Side-chain swaps in a minibinder against 6-carboxy-5,6,7,8-tetrahydropterin synthase

The starting design is a 68-residue minibinder that lays its second and third helices against 6-carboxy-5,6,7,8-tetrahydropterin synthase from Hyphomicrobiales. Every structure and effect described here is computed, not measured.

Target sequence: MVAQAPGLYRSTKFYDHSEGLSCCFRQWRAGHSHCRLLHGYALAFRFTFATRELDERNWCFDFGGLKPVRRWLHEMFDHTLVVAEDDPERDRLEALGAAGLADIRVLPAVGCEATARFVYLHVSGMVYGETDGRVWLESVEVAEHGGNSALYSPA

Starting design: NIKERLEELMRKLRELIEEVKSPRIRKYLKSFLIKVKHMYANYEEVSEARMRDIEESFEEVKRWARSN

A model of the two together, with the target as the first chain:
């Protein structure tokens, strides 16, 4: 019966600031803030997975299945210059890539919140694929440094 | 209605995957398609809010994919 159903199991994977996901970017809409200038952080990511049914080993999610996720995070955020697609200076920033001075990644938007959503949309599919839907990605939290973070969960 | 919207979304995603040149973007789109397929397999449990959210996400991703 629904009122007597098992609770929701959660597990987390944290790729802390030492993972080496060091990228550069600017938030061009940040007007008077120094964040409108290029700057960098070693990003940290916290993934929260959920399921109603543990597997035969009593696990929510086998973290061995996260190797493709880790590789993708490095592909996107390891020594890259992340550029918002609508940045007025996009052509100049991409020219740094053409000059061999940066490894460019153009994303829909830039910033902690935007990165959390971007990462969520990709990793969610990877988790579904790995577990045939038994496990889902509940949230992604991104931190630029130790003070603040942004979390994204879908509706 | 939700079932039909998810079917249309999958069709659009498959077309977009064939269209894009960037392997990195194609990988991203294939992962997005996997998520939509699982939503479709469980369409009776998909709320209107979640359906609107995934449709909005797709429009953003499509615009980005076609511009890059």
């Amino acid at each position: 019966m629904v009122a007597q159903a098992p609770g929701l199991y959660r597990s987390t994977k944290f790729y802390d600031h030492s993972e080496g996901l060091s990228c550069c970017f600017r938030q061009w809409r940040a007007g008077h803030s120094h964040c409108r200038l290029l700057h960098g952080y070693a990003l940290a990511f916290r993934f929260t997975f959920a399921t109603r049914e543990l597997d035969e080993r009593n696990w929510c999610f086998d973290f061995g299945g996260l190797k493709p996720v880790r590789r993708w995070l490095h592909e996107m955020f390891d020594h890259t210059l992340v550029v918002a697609e609508d940045d007025p200076e996009r052509d100049r920033l991409e020219a740094l890539g053409a000059a061999g001075l940066a490894d460019i990644r153009v994303l829909p938007a830039v910033g902690c919140e935007a990165t959390a959503r971007f990462v969520y949309l990709h990793v969610s599919g990877m988790v579904y694929g790995e577990t045939d839907g038994r496990v889902w990605l509940e949230s992604v939290e991104v931190a630029e440094h130790g003070g603040n973070s942004a979390l994204y969960s879908p509706a | 209605n939700i079932k039909e919207r998810l079917e249309e979304l999958m069709r659009k995603l498959r077309e977009l995957i064939e269209e894009v040149k960037s392997p990195r973007i194609r990988k991203y789109l294939k992962s997005f398609l996997i998520k939509v397929k699982h939503m479709y397999a469980n369409y009776e449990e998909v709320s209107e809010a979640r359906m609107r959210d995934i449709e909005e996400s797709f429009e953003e991703v499509k615009r980005w994919a076609r511009s890059n």

The binder's helix 2 follows the target helix that runs through Phe118, His122, Gly125 and Tyr128, meeting it with Tyr28, Ser31, Phe32, Ile34, Lys35 and His38. Binder Arg24 and Lys27 pair with target Glu75. On helix 3, Asp53, Ser57 and Glu60 gather around target Arg117, while Trp64 rests against target Leu107, Pro108 and Phe118. Each round makes swaps in the best design so far, called the incumbent.

(1) With Tyr28 to Val and Lys35 to Leu, the binder likely ranks above the starting design in predicted binding. On helix 2, valine keeps the tyrosine's packing against target Phe118 and His122, but gives up Trp72 and a hydrogen bond to the Phe118 backbone. Leu35 retains target Tyr128 and adds Ser124, and binder Ser31 gains a hydrogen bond to target His122. Compact nonpolar side chains may let the helices sit closer, though neither swap is tested alone. Both are carried forward.

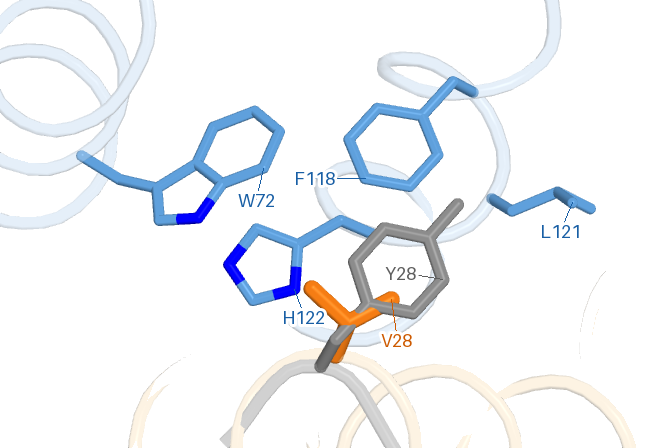
Tyr28 to Val, with the old side chain gray, the new one orange, and target Trp72, Phe118, Leu121 and His122 blue. Only one of the repeated predictions is pictured each time, with dashes for its possible hydrogen bonds; the discussion ignores those that don't recur across predictions.

(2) With Val28 to Ala and Asp53 to Glu in place, the binder is predicted to underperform the incumbent badly. Alanine loses target Phe118 and only grazes His122, so it may be too small for this site. On helix 3, the longer Glu53 keeps the hydrogen bond to target Tyr152 but trades the Arg117 salt bridge for contacts with Pro154 and Ala155. Neither swap is kept.

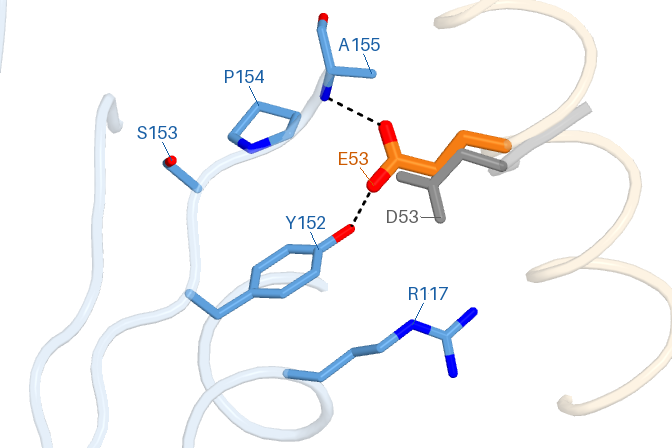
Asp53 to Glu beside target Arg117, Tyr152, Pro154 and Ala155.

(3) Swapping Asp53 to Met and Ser57 to Val weakens predicted affinity. Both original residues bond to target Arg117, and Asp53 also bonds to target Tyr152. Their replacements merely pack, Met53 against target Pro154 and Val57 against target Leu121. Nonpolar contact seems a poor substitute for polar partners around the arginine, and the incumbent stands.

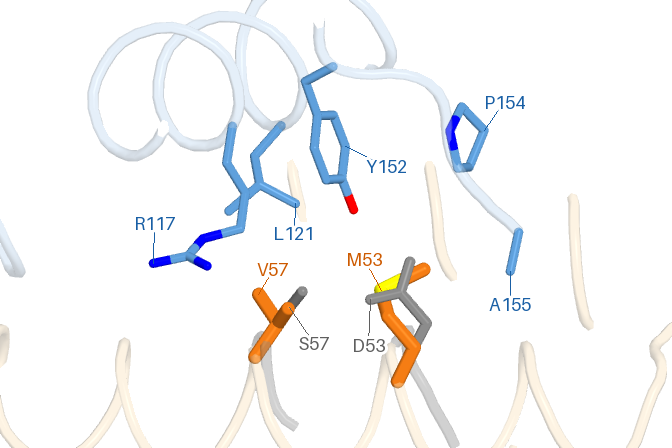
Asp53 to Met and Ser57 to Val, with target Arg117, Leu121, Tyr152 and Pro154.

(4) With Val28 to Glu and Asn68 to Trp, the binder is expected to rank far below the incumbent. The variant cannot be placed reliably on the target, so no new contacts explain the result. A charge where Val28 meets target Phe118 and His122 is plausibly costly, but the terminal tryptophan also replaces a residue that bonds to target Arg90. Both are discarded.

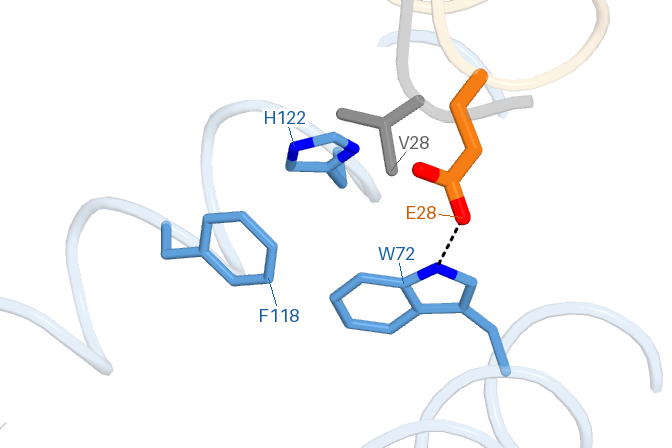
Val28 to Glu beside target Trp72, Phe118 and His122.

(5) With Ser31 to Ala and Leu35 to Gly in place, the modelled binder falls far short of the incumbent and is set aside. Its position on the target is uncertain. Alanine lacks the hydroxyl with which Ser31 bonds to target His122, and glycine removes the side chain lying against target Ser124 and Tyr128. Glycine may also loosen helix 2.

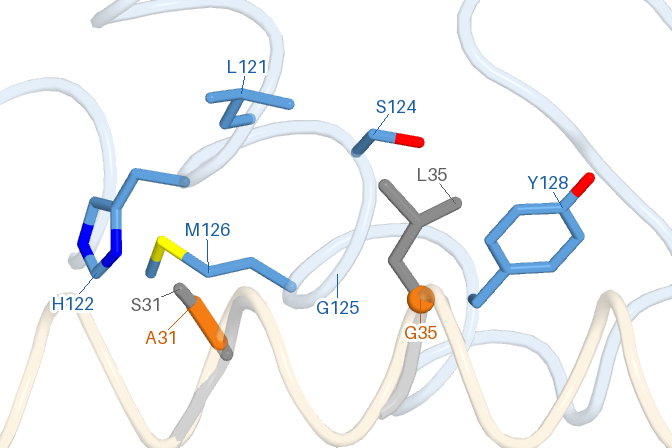
Ser31 to Ala and Leu35 to Gly, laid onto the earlier design's pose, with target His122, Ser124, Gly125 and Tyr128.

(6) Swapping Ile34 to Leu and Ile54 to Val leaves predicted affinity about as it is. On helix 2, leucine covers target Gly125 as isoleucine does. On helix 3, Ile54 only brushes target Leu121, and valine makes no lasting contact, so there seems little to lose. The incumbent stays.

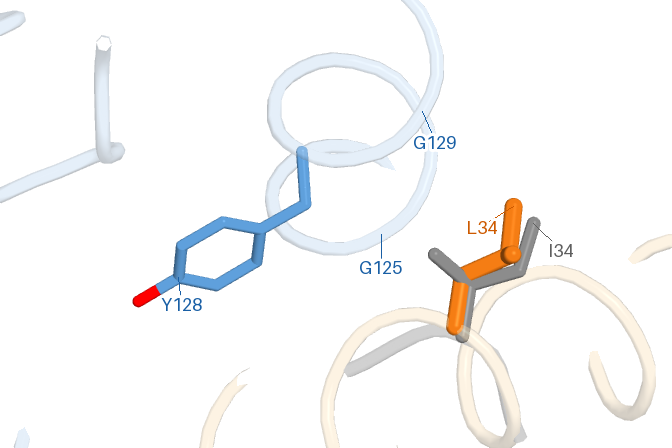
Ile34 to Leu beside target Gly125, Tyr128 and Gly129.

(7) With Lys27 to Arg and Ile34 to Leu, the binder likely ranks alongside the incumbent in predicted binding. Arginine preserves the positive charge and the salt bridge to target Glu75, though not the contact with His122. Leu34 again sits on target Gly125. These conservative swaps seem tolerated, but neither is adopted.

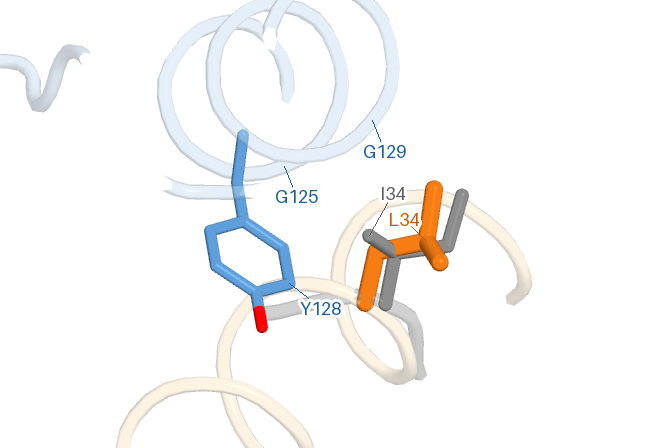
Ile34 to Leu, with target Gly125, Tyr128 and Gly129 nearby.

(8) With Lys27 to Trp and Ile34 to Asn in place, the binder is predicted to trail the incumbent by a wide margin. Trp27 exchanges the salt bridge to target Glu75 for packing against Trp72. Nearby, binder Arg24 loses its packing with target Met76 and Arg105, and binder Val28 loses target Phe118, suggesting that the bulky ring disturbs its neighbours. Asn34 still meets target Gly125, but its polar amide may suit that surface poorly. Both swaps are dropped.

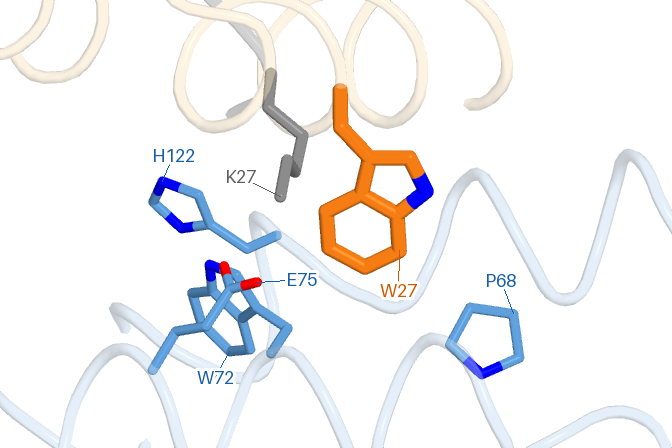
Lys27 to Trp beside target Trp72, Glu75 and His122.

(9) Swapping Ser31 to Ala and Asp53 to Glu lowers computed affinity. Ala31 still touches target His122, but loses the hydrogen bonds to it and the contact with Gly125. Glu53 again reaches target Pro154 and Ala155 and forgoes the Arg117 salt bridge. Each helix thus loses a polar anchor, and either loss could be responsible. The incumbent is unchanged.

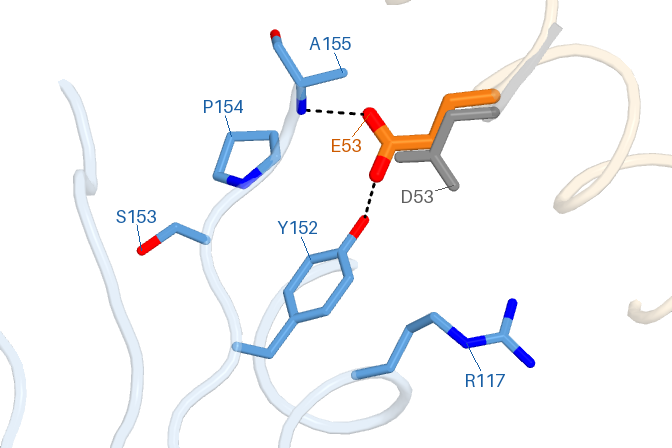
Asp53 to Glu among target Arg117, Tyr152, Pro154 and Ala155.

(10) With Glu60 to Met and Asn68 to Phe, the binder is expected to rank above the incumbent. On helix 3, Met60 keeps target Pro108 and lies against Arg117, while binder Glu56 forms a salt bridge to that arginine in place of Glu60's. The terminal Phe68 stays on target Val106, and binder Ser67 picks up a hydrogen bond to target Arg90 as the asparagine's is lost. The pair may succeed by adding nonpolar surface while neighbours cover the polar contacts. Both join the incumbent.

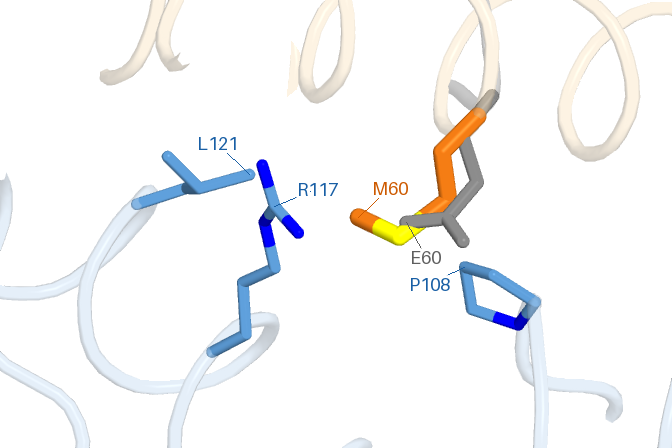
Glu60 to Met beside target Pro108, Arg117 and Leu121.

(11) With His38 to Lys and Ser57 to Asp in place, the modelled binder appears to match the incumbent. On helix 2, lysine rests on target Tyr128 as histidine does. Asp57 turns a hydrogen bond with target Arg117 into a salt bridge, but binder Asp53 loses its own bridge and its bond to target Tyr152. Gain and loss may cancel, and neither swap is retained.

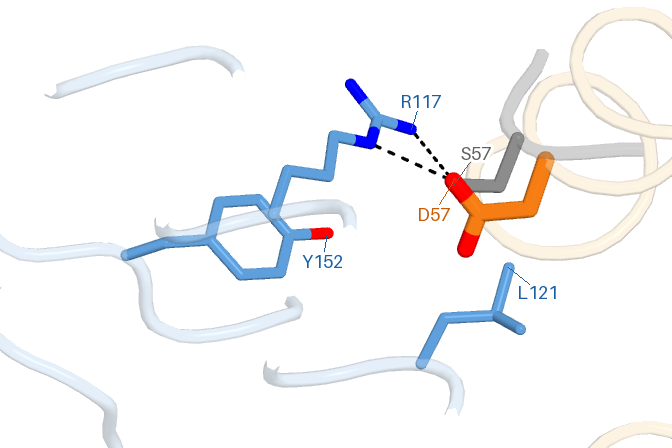
Ser57 to Asp beside target Arg117, Leu121 and Tyr152.

(12) Swapping Val28 to Thr and Ser57 to Arg sharply weakens predicted affinity. No dependable bound arrangement emerges, so any explanation rests on the incumbent's contacts. Threonine brings a hydroxyl to the packing against target Phe118 and His122, while Arg57 would put a positive charge beside target Arg117. Either could be harmful, and both are rejected.

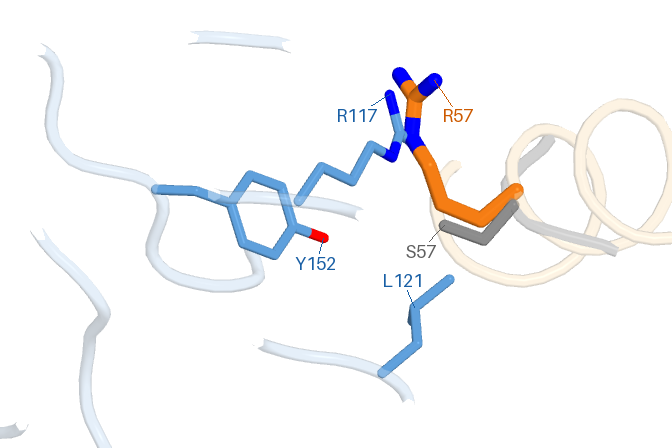
Ser57 to Arg, laid onto the earlier design's pose, with target Arg117, Leu121 and Tyr152.

(13) With Lys27 to Glu and Glu56 to Arg, the binder likely ranks level with the incumbent in computed binding. Glu27 keeps touching target His122 but loses the salt bridge to Glu75. Arg56 loses the bridge to target Arg117 and finds no stable partner. Since both charges can be reversed together, neither bridge seems essential. The incumbent remains.

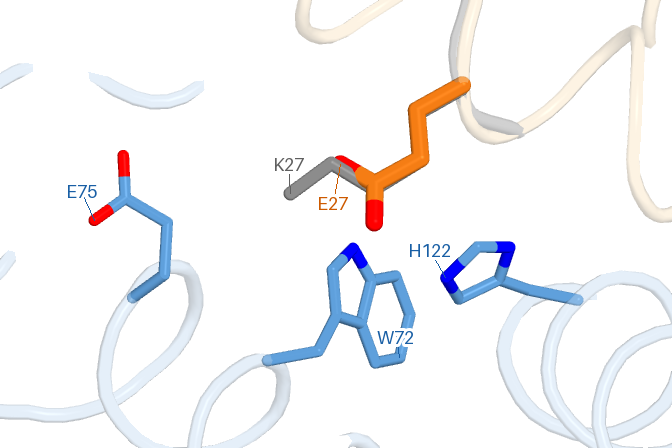
Lys27 to Glu beside target Trp72, Glu75 and His122.

(14) With Ser47 to Ala and Ala49 to Thr in place, the binder is predicted to underperform the incumbent severely. The original residues, in the loop before helix 3 and early in that helix, only skim target Ala155, and their replacements make no consistent contact. Yet the binder shifts, its Arg24 leaving target Met76 and Arg105 for Arg71. The local contacts do not explain so large an effect, although Ser47 may cap helix 3 and help position it. Neither swap is kept.

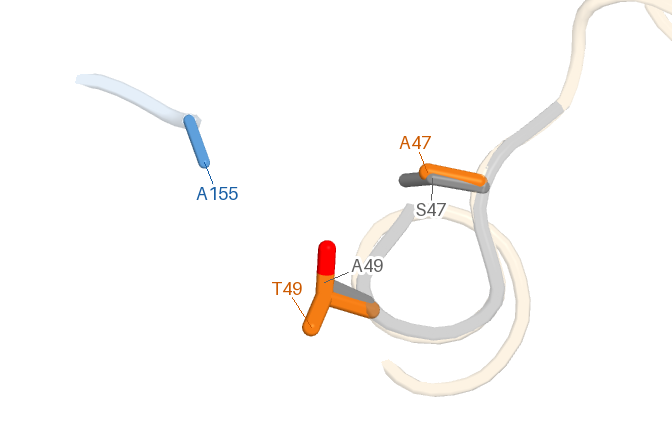
Ser47 to Ala and Ala49 to Thr near target Ala155, with the old binder laid onto the new pose.

(15) Swapping Lys27 to Arg and Arg63 to Pro leaves expected affinity essentially unchanged. Arg27 again holds the salt bridge to target Glu75, and binder position 63 has only glancing contact with target Glu85 before and after. Proline usually disrupts a helix, but may be tolerated this near the end of helix 3. The incumbent stands.

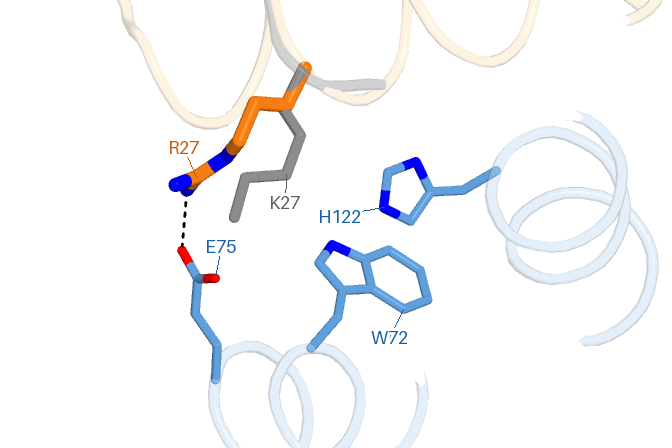
Lys27 to Arg beside target Trp72, Glu75 and His122.

(16) With Ser31 to Met and Asp53 to Glu, the binder is predicted to rank far below the incumbent. Met31 lacks the serine's bonds to target His122 and lies instead on Met126, Gly129 and Glu130, with the whole binder displaced. Glu53 once more keeps target Tyr152 but loses Arg117. Methionine may be too large for the serine's place, since the earlier Glu53 variants show no such shift. Both swaps are discarded.

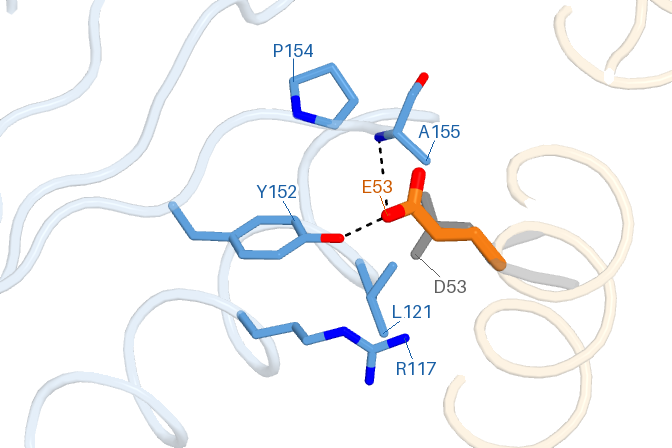
Asp53 to Glu near target Arg117, Leu121 and Tyr152, with the old binder laid onto the new pose.

(17) With Asp53 to Glu and Ser57 to Asp in place, the binder is expected to match the incumbent. Glu53 gives up the salt bridge to target Arg117, keeps its backbone hydrogen bond to that residue, and spreads over Tyr152, Pro154 and Ala155. Asp57 supplies a replacement bridge, which may be why Glu53 is tolerated here. Neither swap is adopted.

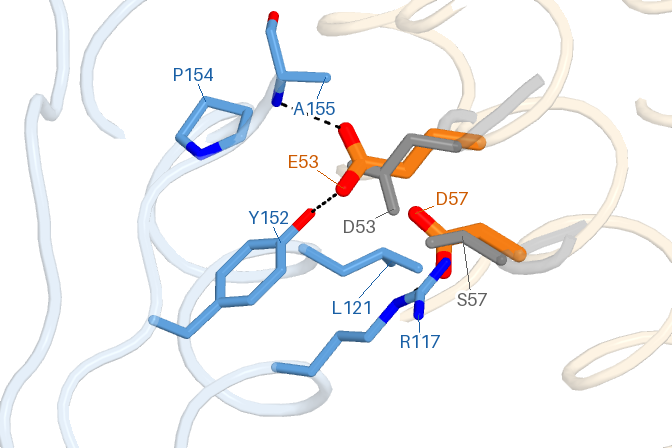
Asp53 to Glu and Ser57 to Asp, with target Arg117, Leu121, Tyr152, Pro154 and Ala155.

The best design overall is the incumbent from round 10, carrying Tyr28 to Val, Lys35 to Leu, Glu60 to Met and Asn68 to Phe. It is predicted to bind better than the starting design, and its interface is modelled with confidence.

Final design: NIKERLEELMRKLRELIEEVKSPRIRKVLKSFLILVKHMYANYEEVSEARMRDIEESFEMVKRWARSF

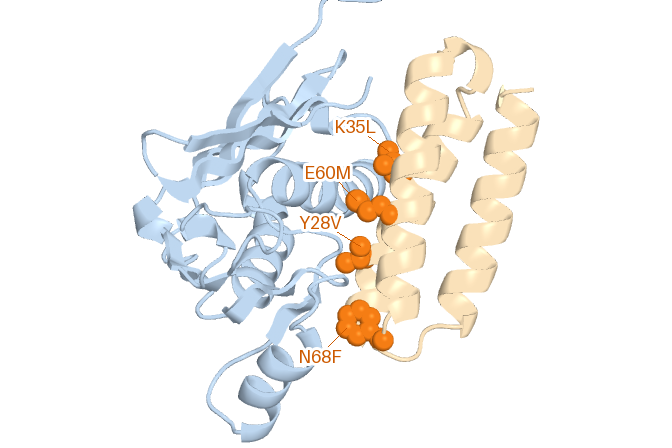
The final complex, with the target pale blue, the binder pale orange and the side chains that differ from the start as orange spheres.

Because the swaps come in pairs, the preferences of single positions remain inferences. Along binder helix 2, the predictions favor a compact nonpolar residue such as valine at 28 against target Phe118 and His122, a small hydrogen-bonding serine at 31, and aliphatic side chains at 34 and 35 over target Gly125 and Tyr128. On helix 3, they favor a carboxylate at 53 or 57 paired with target Arg117, with a polar residue at the other position. They also favor nonpolar side chains at 60 and 68, flanking Trp64, against target Pro108 and Val106. Binder Arg24, Phe32 and Trp64 contribute contacts but are untested.

Binder positions 27, 38, 56 and 63 allow some latitude, including charge reversal at 27 and 56. The predictions disfavor designs that shrink position 28 or make it polar, replace Ser31 with a nonpolar residue, or strip the side chain from 35. They likewise weigh against tryptophan at 27 combined with asparagine at 34, nonpolar residues at both 53 and 57, a positive charge at 57, and altering Ser47 and Ala49 where helix 3 begins.